Scientist: A tyrosine flanked by two glutamates marks this site, near the N terminus of a PARP catalytic domain-containing protein from Moraxellaceae.

The target sequence is: MIKEYEFQALGEENNYQQFPDEIETNNHILFHGTAEVNFENIKKQGFQPKADGKLSSISFAKKSSLALSYACAARNNLSPKGIIIMVDISNIKQECIVDQNFGIHLSPKFQPKIIGYCLVPENYKFK

The starting nanobody, numbered sequentially along its chain, is: QVQLVESGGGLVQAGDSLRVSCAGSGFTFSIYRLGWFRQAPGKEREFVASIRRDGITRYADSVRGRFTISRDNAESMMYLQMNSLKPEDTAVYYCAAGKDYGLSYRKEDSYDYWGQGTQVTVSS

Predicted starting complex, target first:
């Protein structure tokens, strides 16, 4: 079951963490920030590499604050809200995981399990 | 054993006030987020109000300004003060408790324990 999480503005009171500590410190839980409109396609087709020609992998953030930044940047006129998608990589072998460039990278054939999400408001400005 | 028991329901006239209560036992009441949900005949159960362990409250749009949720951790009690009642508020009211993990306060699956409900009927 995919669980919905409440959005919170990041600051000192939550140590700049979008989710509870047990989620933020779990090495098997990663985050993907994008536009809300992409969520249905990701659920149906999975995560896909960007067509920029430089990466053949799908990328995930270790920290929710980085995914929040990506979700904010992805908002646009056609998708005013962003989304942070929470995934679990427990079933993916460690040797298939590439940890570089401030992220976790997977081949598209290894799709992580979507376990939760948090909607990012249209007017939120990450400070 | 964990128990949540609602009380205080009844039949009232439109415009009246009513307070429903929820008594908790068998768990550490103070560390839970608490909530009220309601179910009218033939409808799905819907969110009414929630209160976090730190006291932050949330309300459904249909009740905001009329209903007030509160908690008394020392007595293991939660309350819902319902003012300016309307016939549309007629429902079985359920109290609920769940760990405060950042889950959406609106979703039933965010709550682990539920009472059996108390009937509130508002006549015109």
């Amino acid at each position: 079951m995919i669980k919905e999480y409440e959005f919170q503005a990041l600051g000192e009171e939550n140590n700049y963490q979008q989710f509870p500590d047990e989620i933020e410190t779990n090495n098997h839980i990663l985050f993907h920030g994008t536009a809300e409109v992409n969520f249905e396609n990701i659920k149906k087709q999975g995560f896909q590499p960007k067509a920029d020609g430089k990466l053949s992998s799908i990328s995930f953030a270790k920290k929710s604050s980085l995914a929040l930044s990506y979700a904010c940047a992805a908002r646009n006129n056609l998708s005013p809200k962003g989304i942070i998608i929470m995934v679990d990589i427990s079933n993916i072998k460690q040797e298939c995981i590439v940890d570089q460039n401030f992220g976790i990278h997977l081949s598209p054939k290894f799709q992580p399990k979507i376990i939760g999400y948090c909607l990012v408001p249209e007017n939120y400005k990450f400070k | 054993q964990v128990q949540l028991v609602e009380s205080g329901g009844g039949l009232v006239q439109a415009g009246d006030s009513l307070r429903v209560s929820c008594a908790g036992s068998g768990f550490t009441f103070s560390i839970y987020r608490l909530g009220w949900f309601r179910q009218a005949p033939g409808k799905e159960r819907e969110f009414v109000a929630s209160i976090r362990r730190d006291g932050i409250t949330r309300y459904a749009d249909s009740v905001r300004g009329r209903f007030t949720i509160s908690r008394d951790n020392a007595e293991s009690m939660m309350y819902l003060q319902m003012n300016s009642l309307k016939p549309e508020d007629t429902a079985v009211y359920y109290c609920a408790a769940g760990k405060d993990y950042g889950l959406s306060y609106r979703k039933e699956d965010s709550y682990d324990y539920w009472g059996q409900g108390t009937q509130v009927t508002v006549s015109s």

How do they meet?

Colleague: Mainly through the binder's CDR3. G102 and S104 form backbone hydrogen bonds with the backbone of target E6 and E4, L103 rests against target K3 and Y5, and K107 makes a salt bridge with E4. All structures and binding effects here are computed, not measured.

Scientist: The best design so far serves as each round's template. How should Y101R/S104N rank against the start?

Colleague: Above it, by prediction, so it becomes the template. Binder Y101 only grazes the target, whereas arginine lies against P20 and pairs with E22. N104 keeps the backbone bond to E4 and adds another hydrogen bond to it. Either mutation could account for the gain.

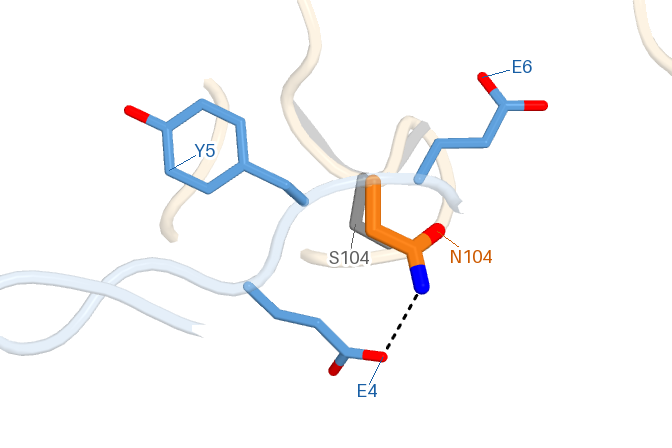
S104N near target E4, Y5 and E6, with old side chains gray, new ones orange and target residues blue. In every panel, a dashed line is a polar contact in that particular model; the text follows the consensus of the predictions, so the two can differ.

Scientist: Is binding diminished in R58W/G102D?

Colleague: Yes, sharply in the prediction, and no reliable pose emerges. Tryptophan cannot replace the salt bridge from R58, in CDR2, to target E6. Aspartate at 102 would also bring negative charge toward that glutamate, so both mutations are suspect.

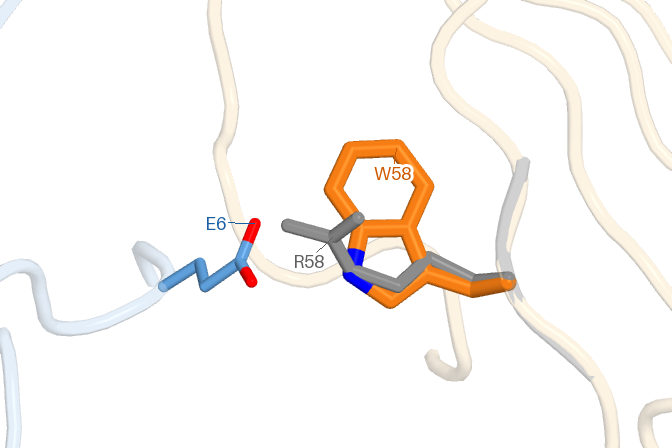
R58W near target E6, with the variant overlaid on the earlier pose.

Scientist: Is G102S/L103Y an upgrade or a downgrade?

Colleague: A large predicted downgrade, with the binder's placement uncertain. Serine adds a side chain where glycine bonds to the backbone of target E6, and tyrosine is bulkier than the leucine against K3 and Y5. Crowding is plausible, but only an inference.

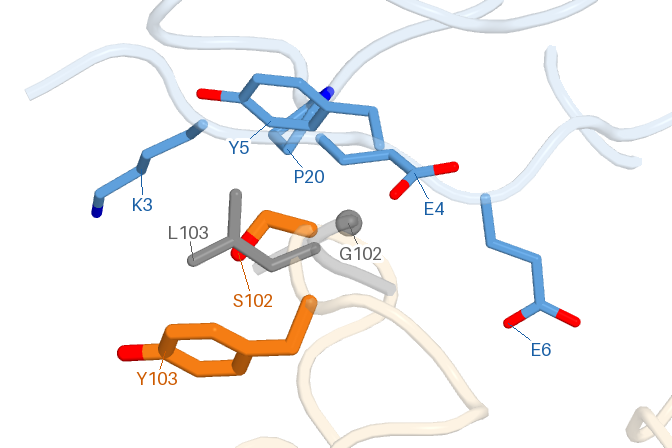
G102S/L103Y beside target K3, Y5 and E6.

Scientist: Would R101F/K107Y mature affinity?

Colleague: Yes, it is predicted to, and it becomes the template. F101 keeps the contact with target P20 but gives up the E22 salt bridge. Y107 trades lysine's salt bridge for packing against K3 and E4 and a hydrogen bond to E4's backbone.

The pose also moves. Binder R33 replaces R58 as E6's partner, R106 pairs with E4, Y105 swaps packing on E6 for a backbone hydrogen bond, and N104 loses its extra bond. The gain may belong to this whole rearrangement.

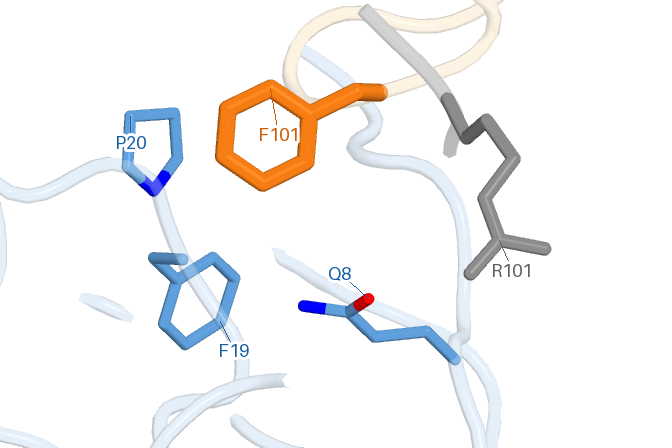
R101F near target Q8, F19 and P20, with the old binder overlaid on the new pose.

Scientist: Where does G102Y/L103M/R106G rank?

Colleague: Far below the template in predicted binding, without a dependable pose. It puts a ring in place of the glycine bonded to target E6, alters the leucine against K3 and Y5, and removes the arginine paired with E4. Their effects cannot be separated.

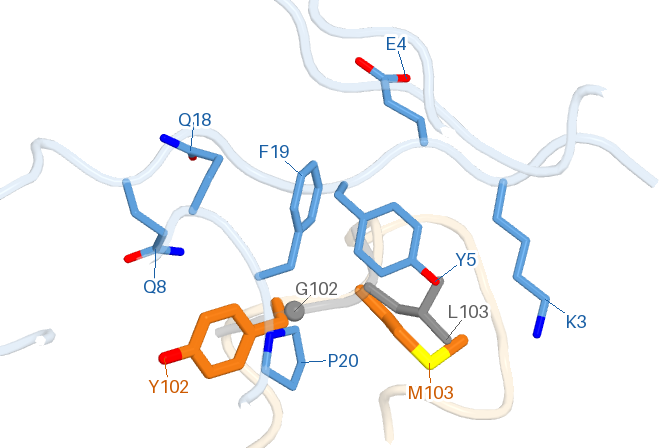
G102Y/L103M near target K3, E4, Y5 and P20.

Scientist: Does R33F/L103R weaken binding?

Colleague: Yes, the predicted loss is large, and the complex is left unresolved. Phenylalanine at 33, in CDR1, cannot form a salt bridge with target E6. Arginine at 103 would put positive charge beside K3, where leucine offers a nonpolar surface.

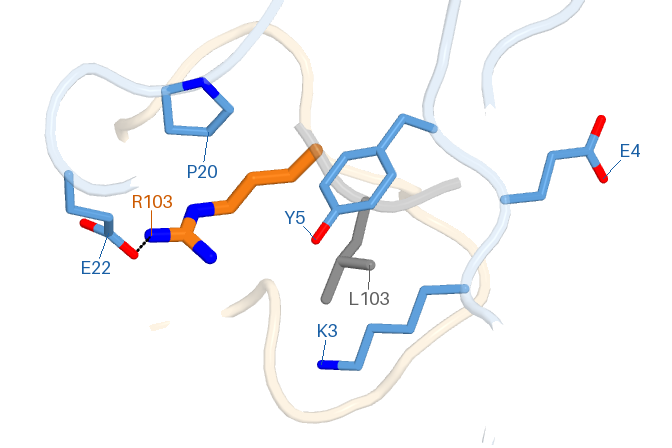
L103R near target K3, Y5 and E22.

Scientist: Is G102I/L103F/D109R a step up or down?

Colleague: A long step down in the model, which cannot place the binder with confidence. Positions 102 and 103 both grow where the chains run close together. Binder D109 only brushes target K3, but arginine there could repel it.

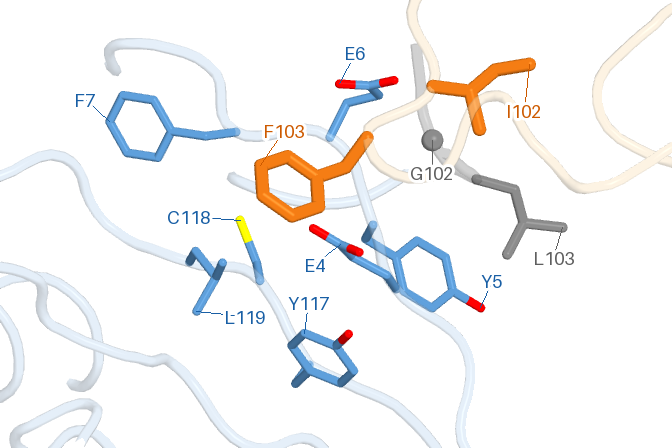
G102I/L103F near target E4, Y5, E6 and F7, overlaid on the earlier pose.

Scientist: Would N104S/Y105L/D109E count as affinity maturation?

Colleague: Yes, with a large predicted gain, and it is the new template. The restored S104 keeps the backbone bond and packing with target E4, and L105 keeps the backbone bond to E6. E109 forms a salt bridge with K3, perhaps because glutamate reaches farther than aspartate.

CDR2 joins in too: R52 takes over E6 from R33 and bonds to the backbone of target F7, while R58 pairs with E4. No single mutation can be given the credit.

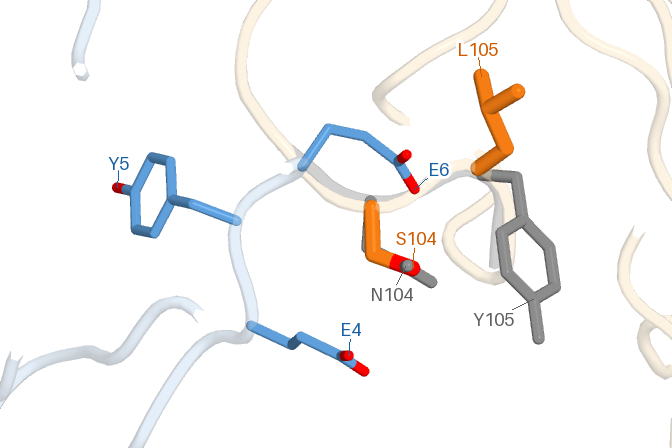
N104S/Y105L beside target E4, Y5 and E6.

Scientist: How does F101Y/L105Y/Y107R compare with that template?

Colleague: It is predicted to rank far below, with no trustworthy pose. In the template, F101 now lies against target E6, F7 and Q8, where an added hydroxyl might fit poorly. The variant also returns a ring to 105 and removes the one against K3 and E4.

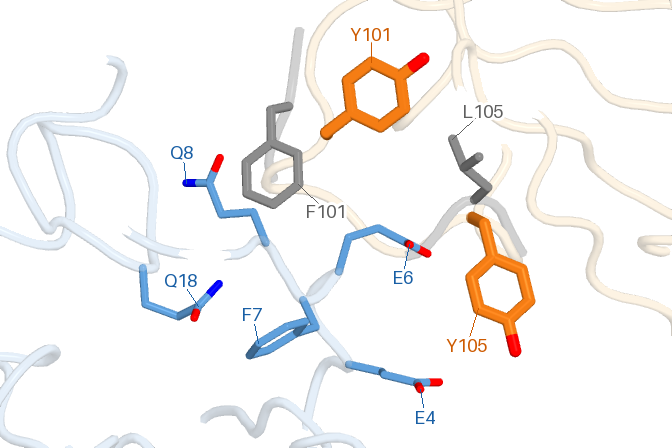
F101Y/L105Y near target E6, F7 and Q8, overlaid on the earlier pose.

Scientist: Is binding reduced in R52H/L105K?

Colleague: Yes, greatly by prediction, and the docking is uncertain. Histidine is shorter than arginine and mostly neutral, so it probably cannot reproduce R52's bonds to target E6 and F7. Lysine could in principle keep the backbone bond at 105, leaving its role unclear.

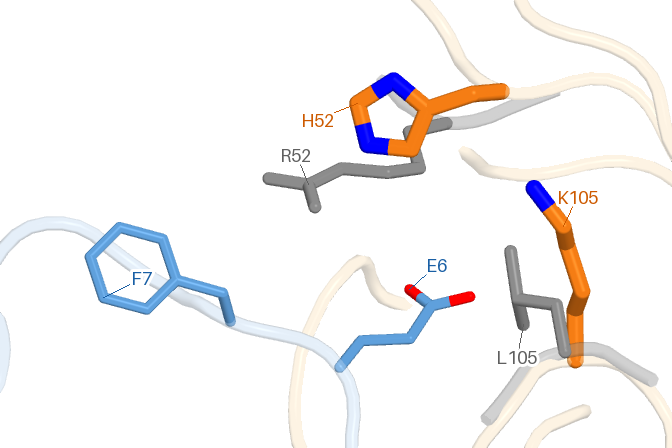
R52H/L105K near target E6 and F7.

Scientist: Upgrade or downgrade for F101Y/S104A/Y107W?

Colleague: A severe predicted downgrade, with no convincing arrangement of the chains. The mutations look conservative, yet they enlarge the ring against target E6, F7 and Q8, strip the hydroxyl from the serine beside E4, and remove the tyrosine bonded to E4's backbone.

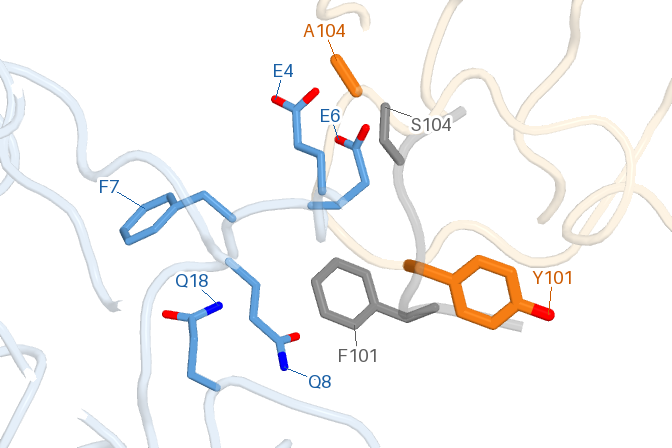
F101Y/S104A near target E4, E6, F7 and Q8, overlaid on the earlier pose.

Scientist: Does F101L/S104E mature affinity?

Colleague: No, it erodes predicted affinity heavily. L101 only skims target E6 and Q8, which phenylalanine covers along with F7. E104 keeps its contacts with E4 but sits close to E6, where like charges probably repel. Binder R33 regains its bridge to E6, but the bonds from R52 to F7 and from L105 to E6 disappear.

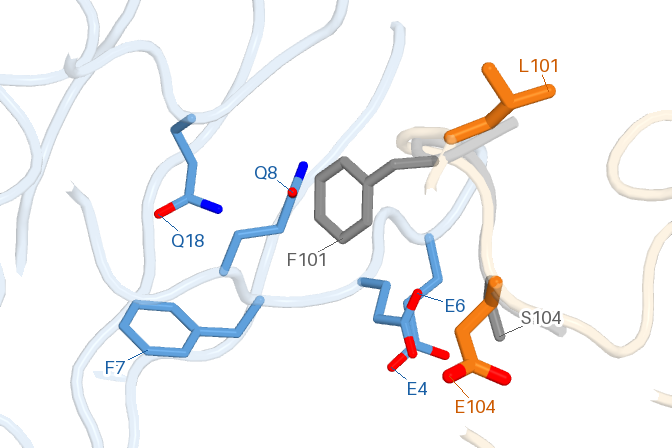
F101L/S104E beside target E4, E6, F7 and Q8.

Scientist: Where does G102H/L105F/Y107L stand?

Colleague: Far below the template in the prediction, with its position on the target undetermined. Rings arrive at 102 and 105, which both bond to target E6 through their backbones. Leucine at 107 lacks the hydroxyl that presumably lets tyrosine bond to E4.

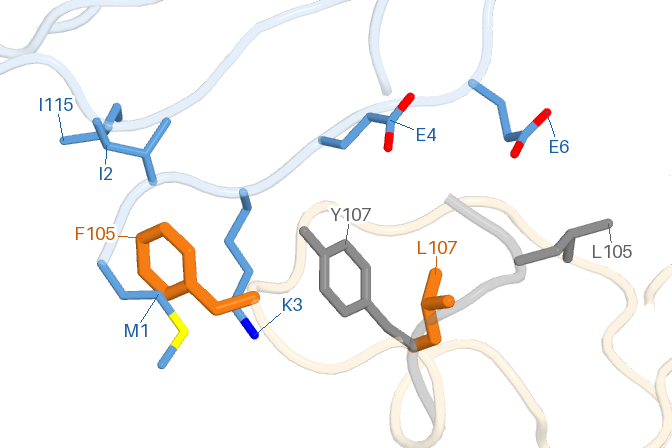
L105F/Y107L near target K3, E4 and E6, overlaid on the earlier pose.

Scientist: Does binding suffer with F101P/Y107R?

Colleague: Yes, the modelled drop is large, and the pose shifts. P101 touches target P20 instead of E6, F7 and Q8. R107 gains a salt bridge with E4 but loses tyrosine's K3 contact and its bond to E4's backbone. Binder R52 lets go of E6 and F7, R58 switches from E4 to E6, and E109 meets target M1. The new contacts apparently do not cover the losses.

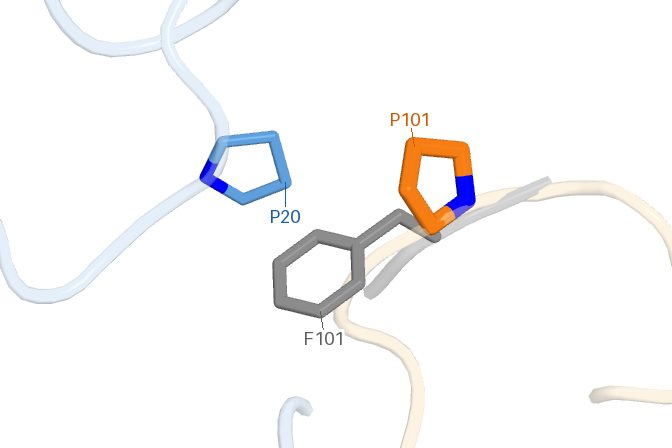
F101P near target P20, with the old binder overlaid on the new pose.

Scientist: Is R58K/L103V an upgrade or a downgrade?

Colleague: A predicted downgrade, though not a drastic one. K58 preserves the salt bridge with target E4, while the shorter V103 reaches Y5 but no longer K3. That lost packing is a plausible cause, although the lysine may contribute.

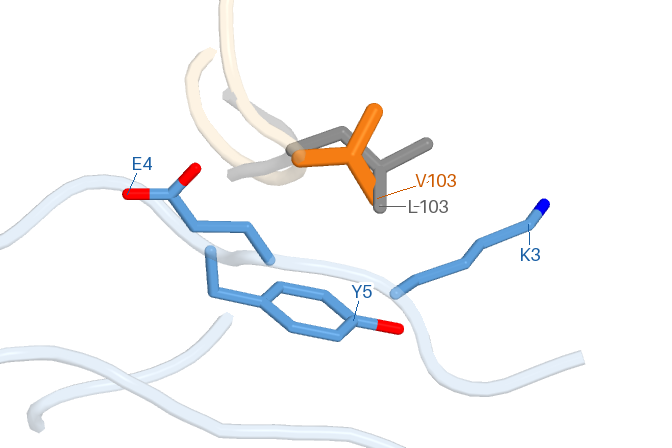
L103V beside target K3, E4 and Y5.

Scientist: Would F101L/S104I/R106Y be affinity-maturing?

Colleague: No, predicted affinity falls steeply. I104 keeps its backbone bond and spreads over target E4, Y5 and E6, but L101 only grazes P20. Y106 makes no lasting contact, whereas arginine pairs with E4 and hydrogen-bonds to target Y117. Binder R58 moves from E4 to E6, and the bonds from R52 to F7 and from L105 to E6 are lost.

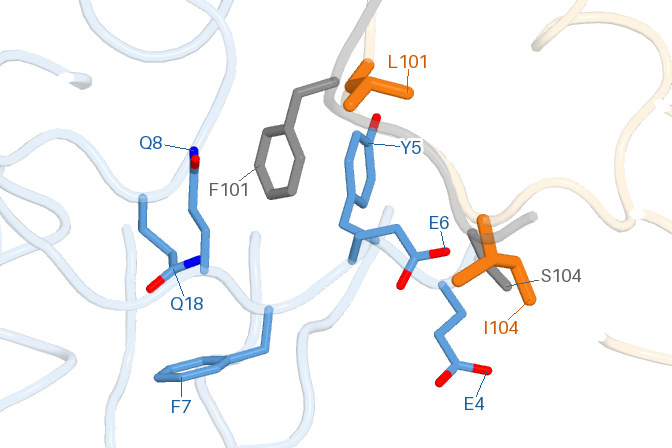
F101L/S104I near target E4, Y5, E6 and F7.

Scientist: How should F101L/G102F/Y107W rank?

Colleague: Far below the template by prediction, with no credible pose. It removes the ring against target E6, F7 and Q8, adds one at the neighbouring glycine, and enlarges the one against K3 and E4. Any of these could disturb the loop.

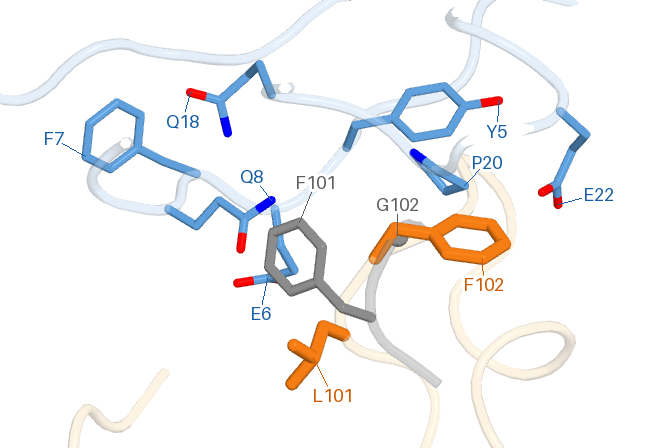
F101L/G102F near target Y5, E6, F7 and Q8, overlaid on the earlier pose.

Scientist: Which design comes out best overall?

Colleague: The template from the N104S/Y105L/D109E round, which differs from the start by Y101F/Y105L/K107Y/D109E. It is predicted to bind far better than the start, with moderate confidence in its interface.

Its sequence is: QVQLVESGGGLVQAGDSLRVSCAGSGFTFSIYRLGWFRQAPGKEREFVASIRRDGITRYADSVRGRFTISRDNAESMMYLQMNSLKPEDTAVYYCAAGKDFGLSLRYEESYDYWGQGTQVTVSS

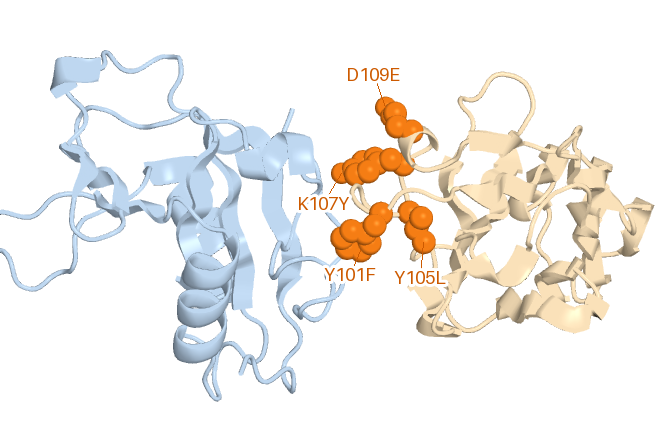
The final complex, with the target pale blue, the binder pale orange and side chains that differ from the start as orange spheres.

Scientist: So what does this target want from a binder?

Colleague: The predictions favor a CDR3 that lies along target K3 to Q8, with binder G102, S104 and L105 bonding through their backbones to E4 and E6. Nonpolar surfaces surround those bonds: F101 against E6, F7 and Q8, L103 against K3 and Y5, and Y107 against K3 and E4. Complementary charges complete the interface, with binder R52 facing E6, R58 and R106 facing E4, and E109 facing K3.

They favor keeping glycine at 102, leucine at 103 and a small polar residue at 104, since every variant that departs from these fares worse. They argue against acids near the target's glutamates, positive charge beside K3, and replacing the final F101, Y107 or interface arginines. Every round combines mutations, so these preferences are inferences, and the predictions support the combination more firmly than any single residue.